The target was an iron-binding, CDGSH-type zinc finger domain-containing protein from Nocardioides, and the binder was an antibody Fv.

Target sequence: MSTPRPAGGRGEPAGAPSAEETGHPDVILCPGGPMLLRGDHVVTDEDGRRHRTTRPVSAVCRCGKSAIKPWCDGTHKVLPPQARP

Starting Fv: VH: EVQLVESGGGLVQPGRSLRLSCAASGFTISSSNMHWVRQAPGKGLEWVSGIYRSDGATGYADSVKGRFTISRDNAKNSLYLQMNSLRAEDTALYYCAKDMLLGYSPESDEAVWGQGTMVTVSS VL: DIQMTQSPSSVSASVGDRVTITCRATQGVYYELAWYQQKPGKAPKLLIYAAEFLDSGVPSRFSGSGSGTDFTLTISSLQPEDFATYYCQQDYSVPLTFGGGTKVEIK

Here is the predicted structure of the unmutated complex.
């Protein structure tokens, strides 16, 4: 049984939380680094295998060199700048 | 349970060498980024060195480059810091740390620190 | 190398106060910024990773914000157990670097 949520700020749908929560993107592309995913997701890797996120935020490899694909392991930090995504 | 236990600290004279050890349990050391961080008495934290899981690339703070060498022994599941040409300013509590760079990987990415081992460089 | 400057170096505040600590990088580190808490005689404890995400078990009165060069750690309602020294640390580029620390003292 759901309860009505308080109305958001002016110009927001009634179900929207605060304006500050709308400023927290679910997906962040880190230049030269990973893609950050906020919340629950299923990521399908290049081999078609599915991986569920287990943390409030997860980092997806964009450099292609992680030892734990599809997840970031920090390898992008030791690549030369031109080899980073 | 992930644990890191440092050892090998002690009192040494300037110019001498020490080798610090960090025994890891509860994870495979080569599967994590590993670091040494030091703290001089009453002072702040200073990153000293790191070794990265992917290909074992290493990094050093400028203050120790050329004098200190980080290494790992996967068979013993241990991290090492060889400290040569020690100076008084190297006096500090030396911490071993796991994955302190990556708080957002879903596997074995907890930031874990040991208790530290004290190095005192004095005449 | 990227230098991290924390401000203030210390703060005295009362229980219930809002405390704000800033950290500035000499060049952009995007979101690759962590905050640590250290109590006397203890190893540092991770509070915030990727600039804004709470580590497991960290109370919600802690929050992090910022990107690029300017970052903030906020304690919304200071508690007695928050007496500690706080450090920011960039994890964007080797060599990794910490800020100088901010000591929070409870009046």
């Amino acid at each position: 049984m759901s309860t009505p949520r308080p109305a958001g700020g002016r110009g927001e749908p009634a179900g929207a939380p605060s304006a500050e929560e709308t400023g927290h993107p679910d997906v962040i592309l880190c230049p030269g680094g990973p893609m950050l995913l906020r919340g629950d997701h299923v990521v399908t890797d290049e081999d078609g295998r599915r991986h569920r996120t287990t943390r409030p935020v997860s980092a997806v490899c964009r450099c292609g060199k992680s030892a734990i694909k599809p997840w970031c392991d920090g390898t992008h930090k030791v690549l030369p700048p031109q080899a980073r995504p | 349970e992930v644990q890191l236990v440092e050892s090998g600290g002690g009192l040494v004279q300037p110019g001498r060498s020490l080798r610090l050890s960090c025994a890891a349990s509860g994870f495979t050391i080569s599967s994590s980024n590993m670091h040494w961080v030091r703290q001089a008495p009453g002072k702040g934290l200073e990153w000293v060195s790191g070794i990265y899981r992917s290909d074992g690339a290493t990094g050093y703070a400028d203050s120790v480059k050329g004098r200190f060498t980080i290494s790992r022994d996967n068979a013993k599941n241990s991290l090492y810091l060889q400290m040569n040409s020690l100076r008084a300013e190297d006096t500090a509590l030396y911490y071993c740390a796991k994955d302190m760079l990556l708080g957002y990987s879903p596997e074995s990415d907890e930031a874990v620190w040991g208790q530290g081992t004290m190095v005192t460089v004095s005449s | 190398d990227i230098q991290m400057t924390q401000s203030p170096s210390s703060v005295s505040a009362s229980v219930g106060d809002r405390v704000t600590i800033t950290c500035r990088a000499t060049q952009g580190v995007y979101y690759e910024l962590a905050w640590y808490q250290q109590k006397p005689g203890k190893a540092p404890k991770l509070l915030i990773y990727a600039a804004e995400f709470l580590d497991s078990g960290v109370p919600s009165r802690f929050s992090g914000s910022g990107s690029g060069t300017d970052f903030t750690l906020t304690i919304s309602s200071l508690q007695p157990e928050d007496f500690a020294t706080y450090y920011c640390q960039q994890d964007y580029s080797v060599p990794l670097t910490f800020g100088g620390g901010t000591k929070v003292e409870i009046k």

The site spanned strand residues such as I28 and V57, loop residues such as R55, W71 and D73, and a short helix from T75 to V78. Antibody residues carry H: or L: and are numbered sequentially along each chain; unprefixed residues are the target's. All structures and binding effects here were model predictions, not experimental findings.

## Trial 1

H:R53T replaced an arginine lying against I68 and D73, and L:D55E lengthened an aspartate that grazed R55. With both, the complex was predicted to hold about as well as before, so the starting design remained the incumbent. H:T53 hydrogen-bonded to D73 and L:E55 formed a salt bridge with R55, but the pose shifted and H:G103 lost its backbone bond to R55. Gains and losses may have cancelled.

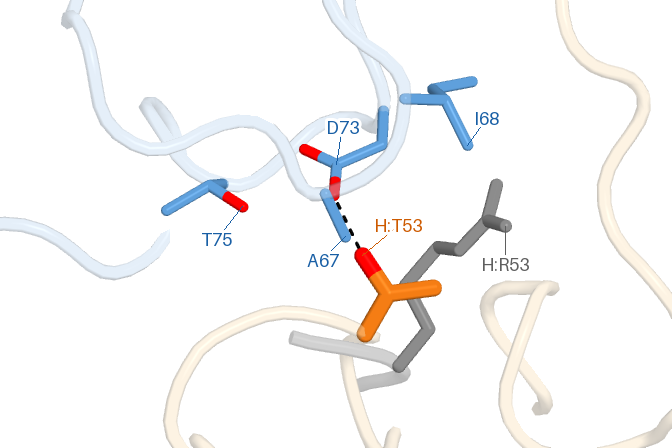
H:R53T near A67, I68, D73 and T75, with the old side chain gray, the new one orange and target residues blue. Each close-up shows one of several predicted models, with close polar atoms joined by dashes; the text follows the consensus of the predictions, so the two can differ.

## Trial 2

H:D109E extended the salt-bridge partner of R55, while L:F53E put a charge in place of a ring resting on R38 and V57. The predicted outcome was little change in affinity, and the incumbent stayed. The variant could not be placed reliably, so the tie said little about either position.

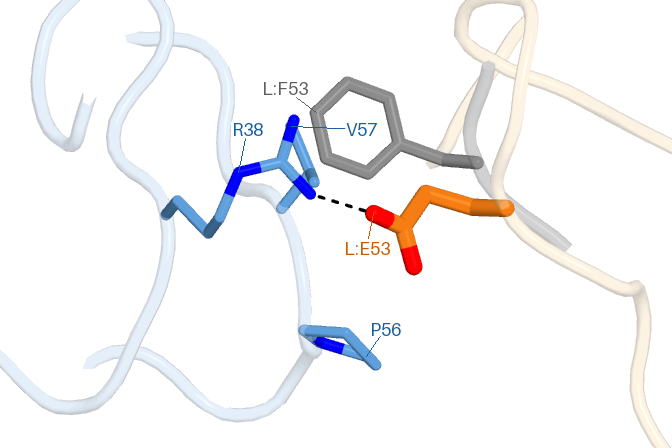
L:F53E with R38, P56 and V57.

## Trial 3

H:E107D shortened a residue that brushed I68, and L:L96Y enlarged one with no consistent target contact. Between incumbent and variant, neither was the clearly better predicted binder, and the pair was dropped. The pose was again too uncertain to interpret.

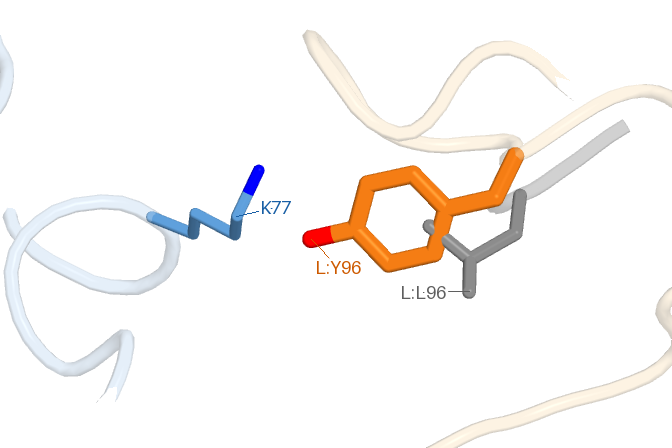
L:L96Y with K77.

## Trial 4

H:Y104N exchanged a CDR-H3 ring packed against P34, L36 and A59 for a small amide. L:Y92Q replaced a tyrosine at the fringe of K77 and R84. This variant was predicted to bind far better and became the incumbent.

In a shifted pose, H:N104 hydrogen-bonded to W71 and the R52 backbone and nestled against T54 and W71. H:L101 moved from K77 to D73, H:L102 settled on R55 and S58, and L:Q92 made a backbone hydrogen bond with R84. An amide can both donate and accept hydrogen bonds, which plausibly suited the new surroundings, although neither substitution was tested alone.

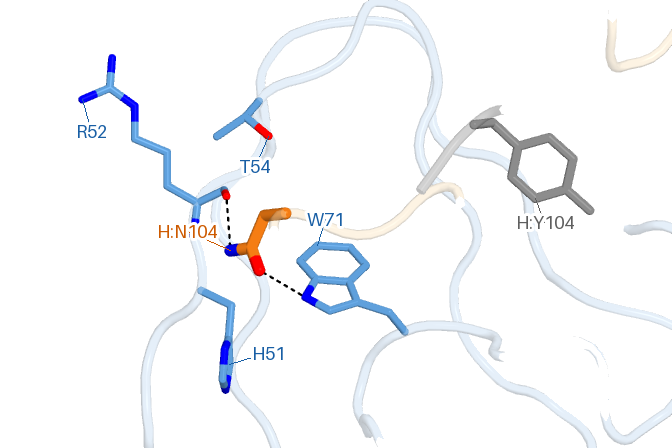
H:Y104N with H51, R52, T54 and W71, the old binder overlaid on the new pose.

## Trial 5

H:Y52V shrank the CDR-H2 residue covering K77 and V78. The substitution weakened the modelled complex and was discarded. Valine kept V78 and picked up T75 but no longer reached K77, suggesting that a broad ring covered this helix better.

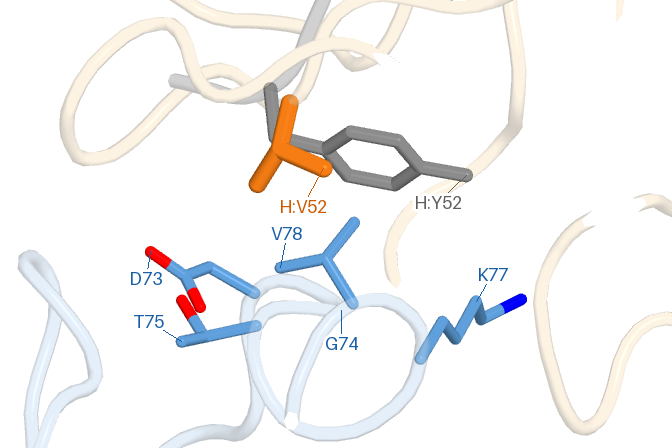
H:Y52V with D73, G74, T75, K77 and V78.

## Trial 6

H:N33Y removed an amide bonded to the D73 backbone, and H:L101R replaced a leucine packed on D73. The prediction was a loss of affinity, so the incumbent stood. H:Y33 only skimmed K77 and H:R101 lay against I68, while the hydrogen bonds from H:S54 to T75 and H:N104 to W71 disappeared. Two bulkier residues may have disturbed the close fit around D73.

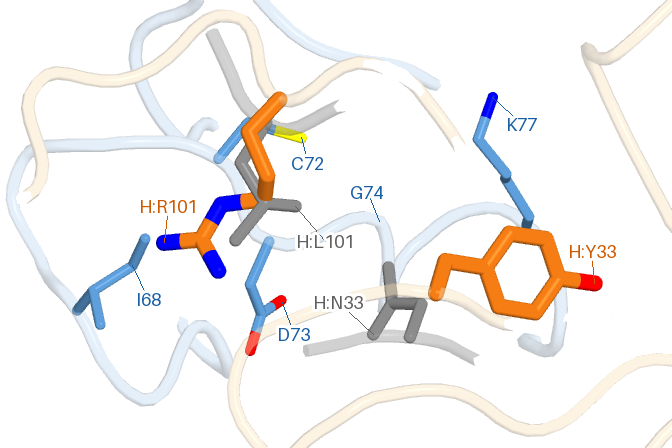
H:N33Y and H:L101R with I68, C72, D73, G74 and K77.

## Trial 7

H:G103T added a side chain where glycine had made only glancing contact with T54, R55 and W71. Of the two designs, the variant was the better predicted binder, and it took over as incumbent. H:T103 packed on W71, and neighboring H:N104 gained a backbone hydrogen bond with T54. Threonine probably filled a gap beside the indole and, being less flexible than glycine, may have steadied the loop.

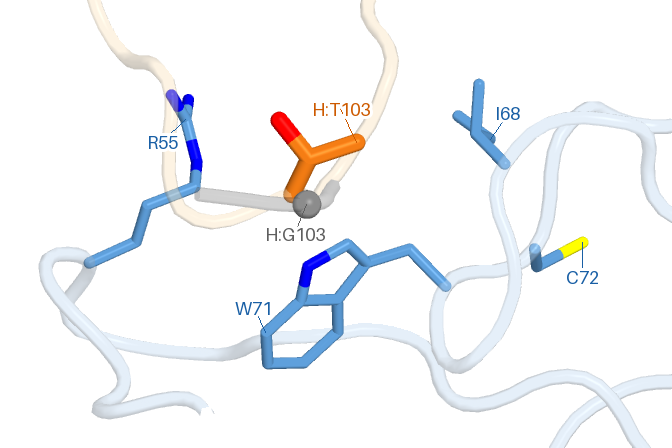
H:G103T with R55, I68, W71 and C72.

## Trial 8

H:Y52D put a short acid in place of the ring over K77 and V78. The variant was expected to bind far worse and was rejected. H:D52 hardly engaged D73, G74 or T75, and a new salt bridge between H:R53 and D73 did not compensate. Aspartate gave up both of the ring's contacts and brought a negative charge near D73, which may explain the large penalty.

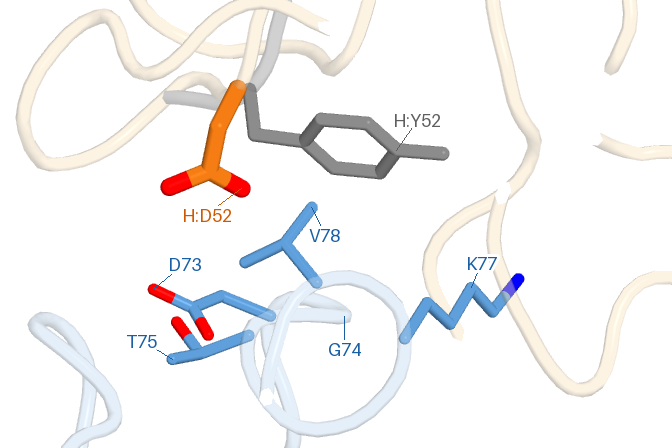
H:Y52D with D73, G74, T75, K77 and V78.

## Trial 9

H:P106Q changed a proline with no lasting target contact. L:D91W replaced an aspartate holding K77 by a salt bridge and a backbone hydrogen bond. Together they greatly weakened the predicted complex, and neither was kept. L:W91 retained the backbone bond and packed on K77 but could not pair with its charge, and L:E32 lost its packing against H76. H:Q106 found no partner. The missing salt bridge was a likely cause, though losing proline could also have loosened CDR-H3.

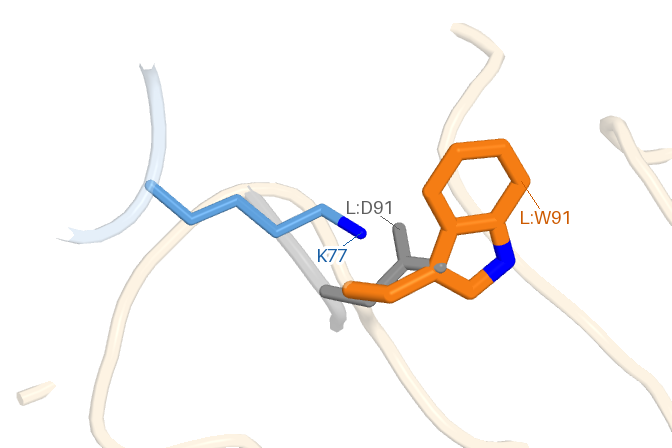
L:D91W with K77.

## Trial 10

H:T103G removed the side chain resting on W71, and H:N104F replaced the amide engaged with R52, T54 and W71. The computed outcome was a large loss of affinity, leaving the incumbent in place. H:F104 made backbone bonds with T54 and R55 and leaned on I68, but the R52 bond and the firm W71 contacts were gone. Undoing trial 7 presumably cost something, and phenylalanine lacked the amide's hydrogen-bonding groups.

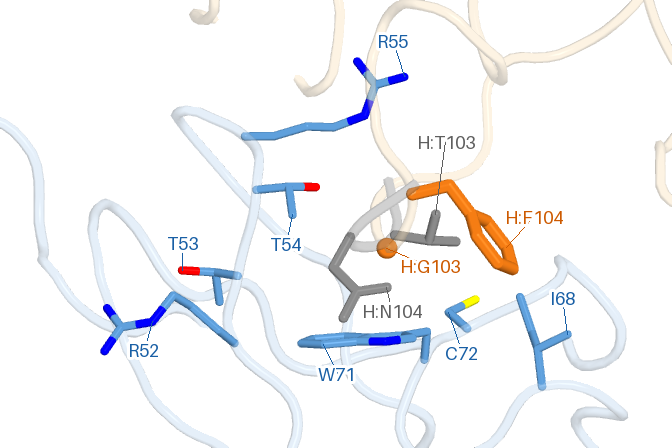
H:N104F and H:T103G with R52, T53, T54, R55, I68, W71 and C72.

## Trial 11

H:Y52F took the hydroxyl off the ring covering K77 and V78, and H:S108F enlarged a serine with no regular target contact. The variant beat the incumbent in predicted binding and replaced it. H:F52 kept both contacts, while H:F108 just brushed I68. Elsewhere, L:Y49 gained a hydrogen bond to R55 and L:V94 packed on V78. The hydroxyl appeared dispensable, but the gain could not be assigned to either substitution.

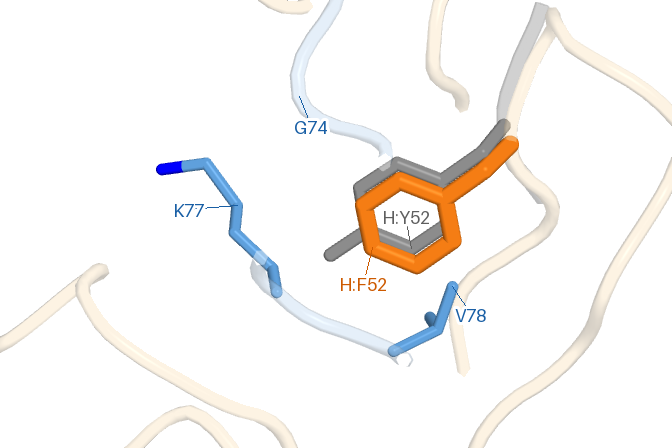
H:Y52F with G74, K77 and V78.

## Trial 12

H:S54T added a methyl group to a serine hydrogen-bonded to T75. The variant was predicted to bind about equally well and was not adopted. H:T54 kept that bond, added one to D73 and packed on T75. The extra contacts brought no clear benefit, so either small hydroxyl residue seemed adequate.

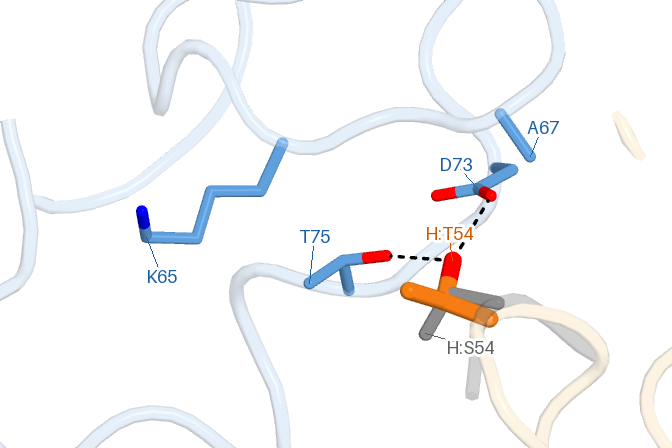
H:S54T with K65, A67, D73 and T75.

## Trial 13

H:A57R lengthened an alanine touching V78, and L:L96F enlarged a leucine without a consistent partner. The modelled complex stayed about as strong, so the incumbent remained. H:R57 still lay against V78 and L:F96 reached K77. Both positions apparently had room for bulk without rewarding it.

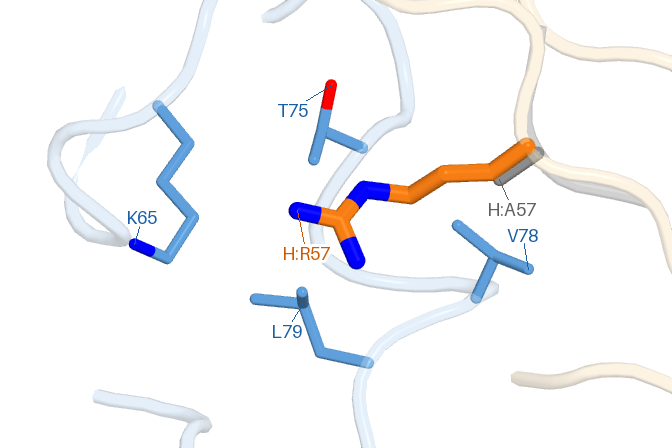
H:A57R with K65, T75, V78 and L79.

## Trial 14

H:F52D replaced the ring on K77 and V78. L:E32Q neutralized a glutamate that salt-bridged to K77 and both hydrogen-bonded to and packed against H76. Predicted affinity fell sharply, and the pair was discarded. H:D52 only grazed D73, L:Q32 rested on P34 instead, and H:A57 lost V78. Aspartate at H:52 had been very costly alone in trial 8, so the share due to L:E32Q was unclear.

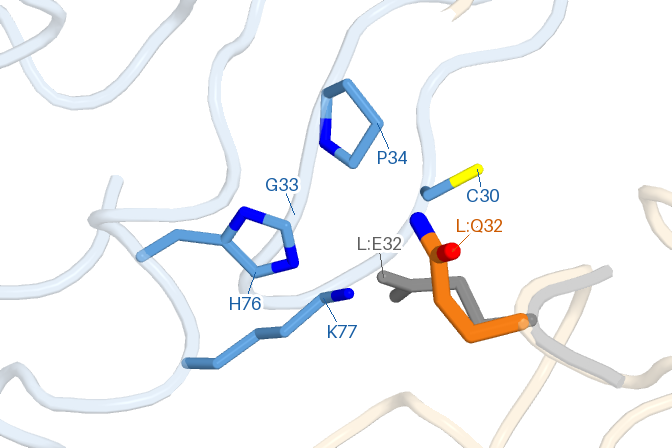
L:E32Q with C30, G33, P34, H76 and K77.

## Trial 15

H:A57V put a branched side chain at the alanine beside V78. Neither design emerged as the better predicted binder, and the incumbent was retained. Valine touched V78 just as alanine and arginine had, consistent with a tolerant position at the interface's edge.

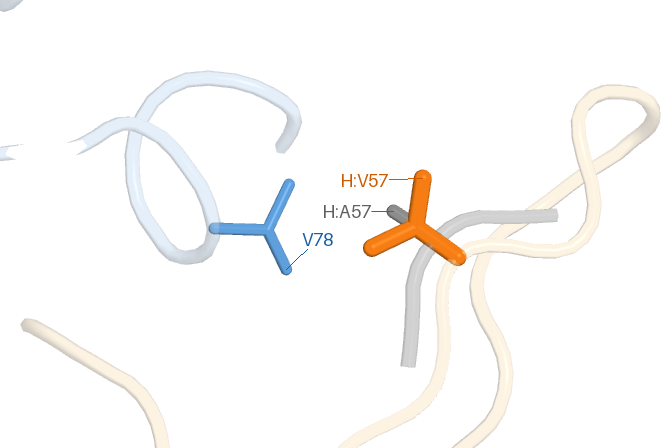
H:A57V with V78.

## Trial 16

H:T103I made the residue on W71 larger and nonpolar. L:Y49D replaced a framework tyrosine that hydrogen-bonded to R55 and packed on V57. The variant was computed to bind far worse and was set aside. H:I103 kept W71 and added I68, but L:D49 had no stable contact. R55 also lost its salt bridge with H:D109 and its packing with H:L102. That pointed toward the tyrosine's removal, without clearing the isoleucine.

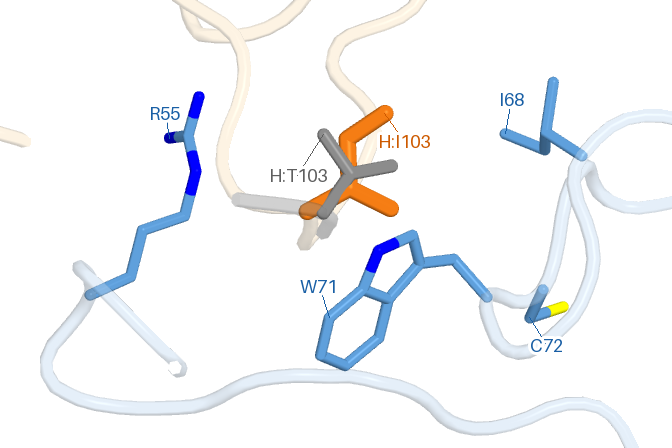
H:T103I with R55, I68, W71 and C72.

## Trial 17

H:N104F replaced the amide bonded to R52, T54 and W71. L:V94L lengthened a valine that packed on V78 and shared a backbone-to-backbone bond with K77. These substitutions left the predicted complex much weaker and were rejected. The pose shifted, placing H:F104 against P34, A59, C72, H76 and K77, near the original tyrosine's spot. H:L101 and H:L102 lost contacts, and L:L94 scarcely met the helix. As in trial 10, a ring seemed unable to stand in for the amide, though neither trial isolated it.

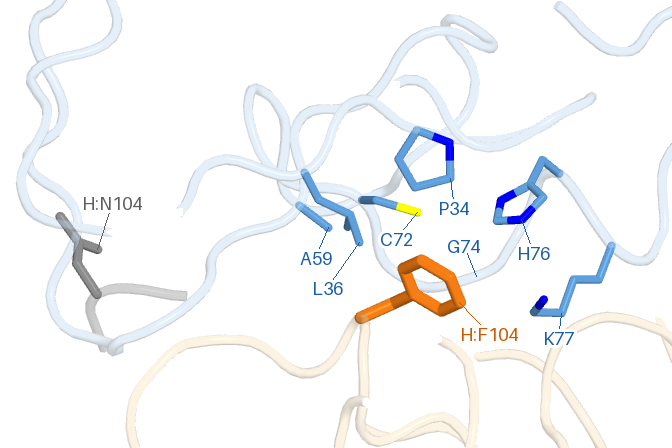
H:N104F with P34, L36, A59, C72, G74, H76 and K77, the old binder overlaid on the new pose.

## What the predictions favored

The best design came from trial 11 and carried H:Y52F, H:G103T, H:Y104N, H:S108F and L:Y92Q. It was predicted to bind far better than the start, with a confidently modelled interface.

Final Fv: VH: EVQLVESGGGLVQPGRSLRLSCAASGFTISSSNMHWVRQAPGKGLEWVSGIFRSDGATGYADSVKGRFTISRDNAKNSLYLQMNSLRAEDTALYYCAKDMLLTNSPEFDEAVWGQGTMVTVSS VL: DIQMTQSPSSVSASVGDRVTITCRATQGVYYELAWYQQKPGKAPKLLIYAAEFLDSGVPSRFSGSGSGTDFTLTISSLQPEDFATYYCQQDQSVPLTFGGGTKVEIK

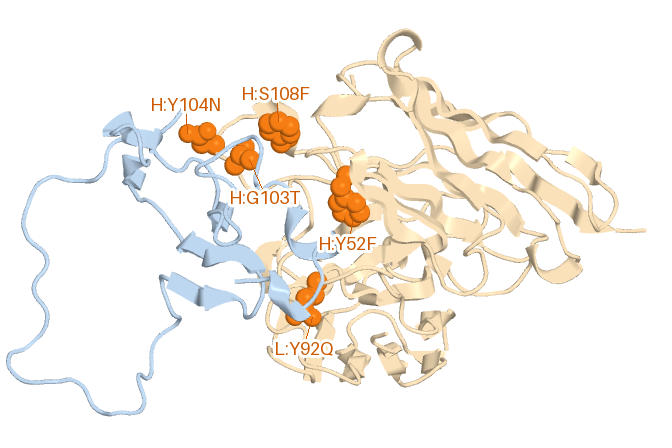
The final complex, with the target pale blue, the binder pale orange and side chains differing from the start as orange spheres.

The predictions favored a small amide at H:104, bonded to W71 and the R52 backbone, with threonine at H:103 packed on W71. Over K77 and V78 they favored an aromatic ring at H:52. Single substitutions directly supported the choices at H:52 and H:103.

Paired substitutions suggested keeping acids at L:32 and L:91 for K77, valine at L:94 against V78, tyrosine at L:49 for R55 and V57, and H:N33 and H:L101 around D73. H:54 accepted serine or threonine, and H:57 tolerated varied sizes.

The changes to avoid, on these predictions, were valine or especially aspartate at H:52 and, less certainly, a ring at H:104 or the loss of either charge partner of K77.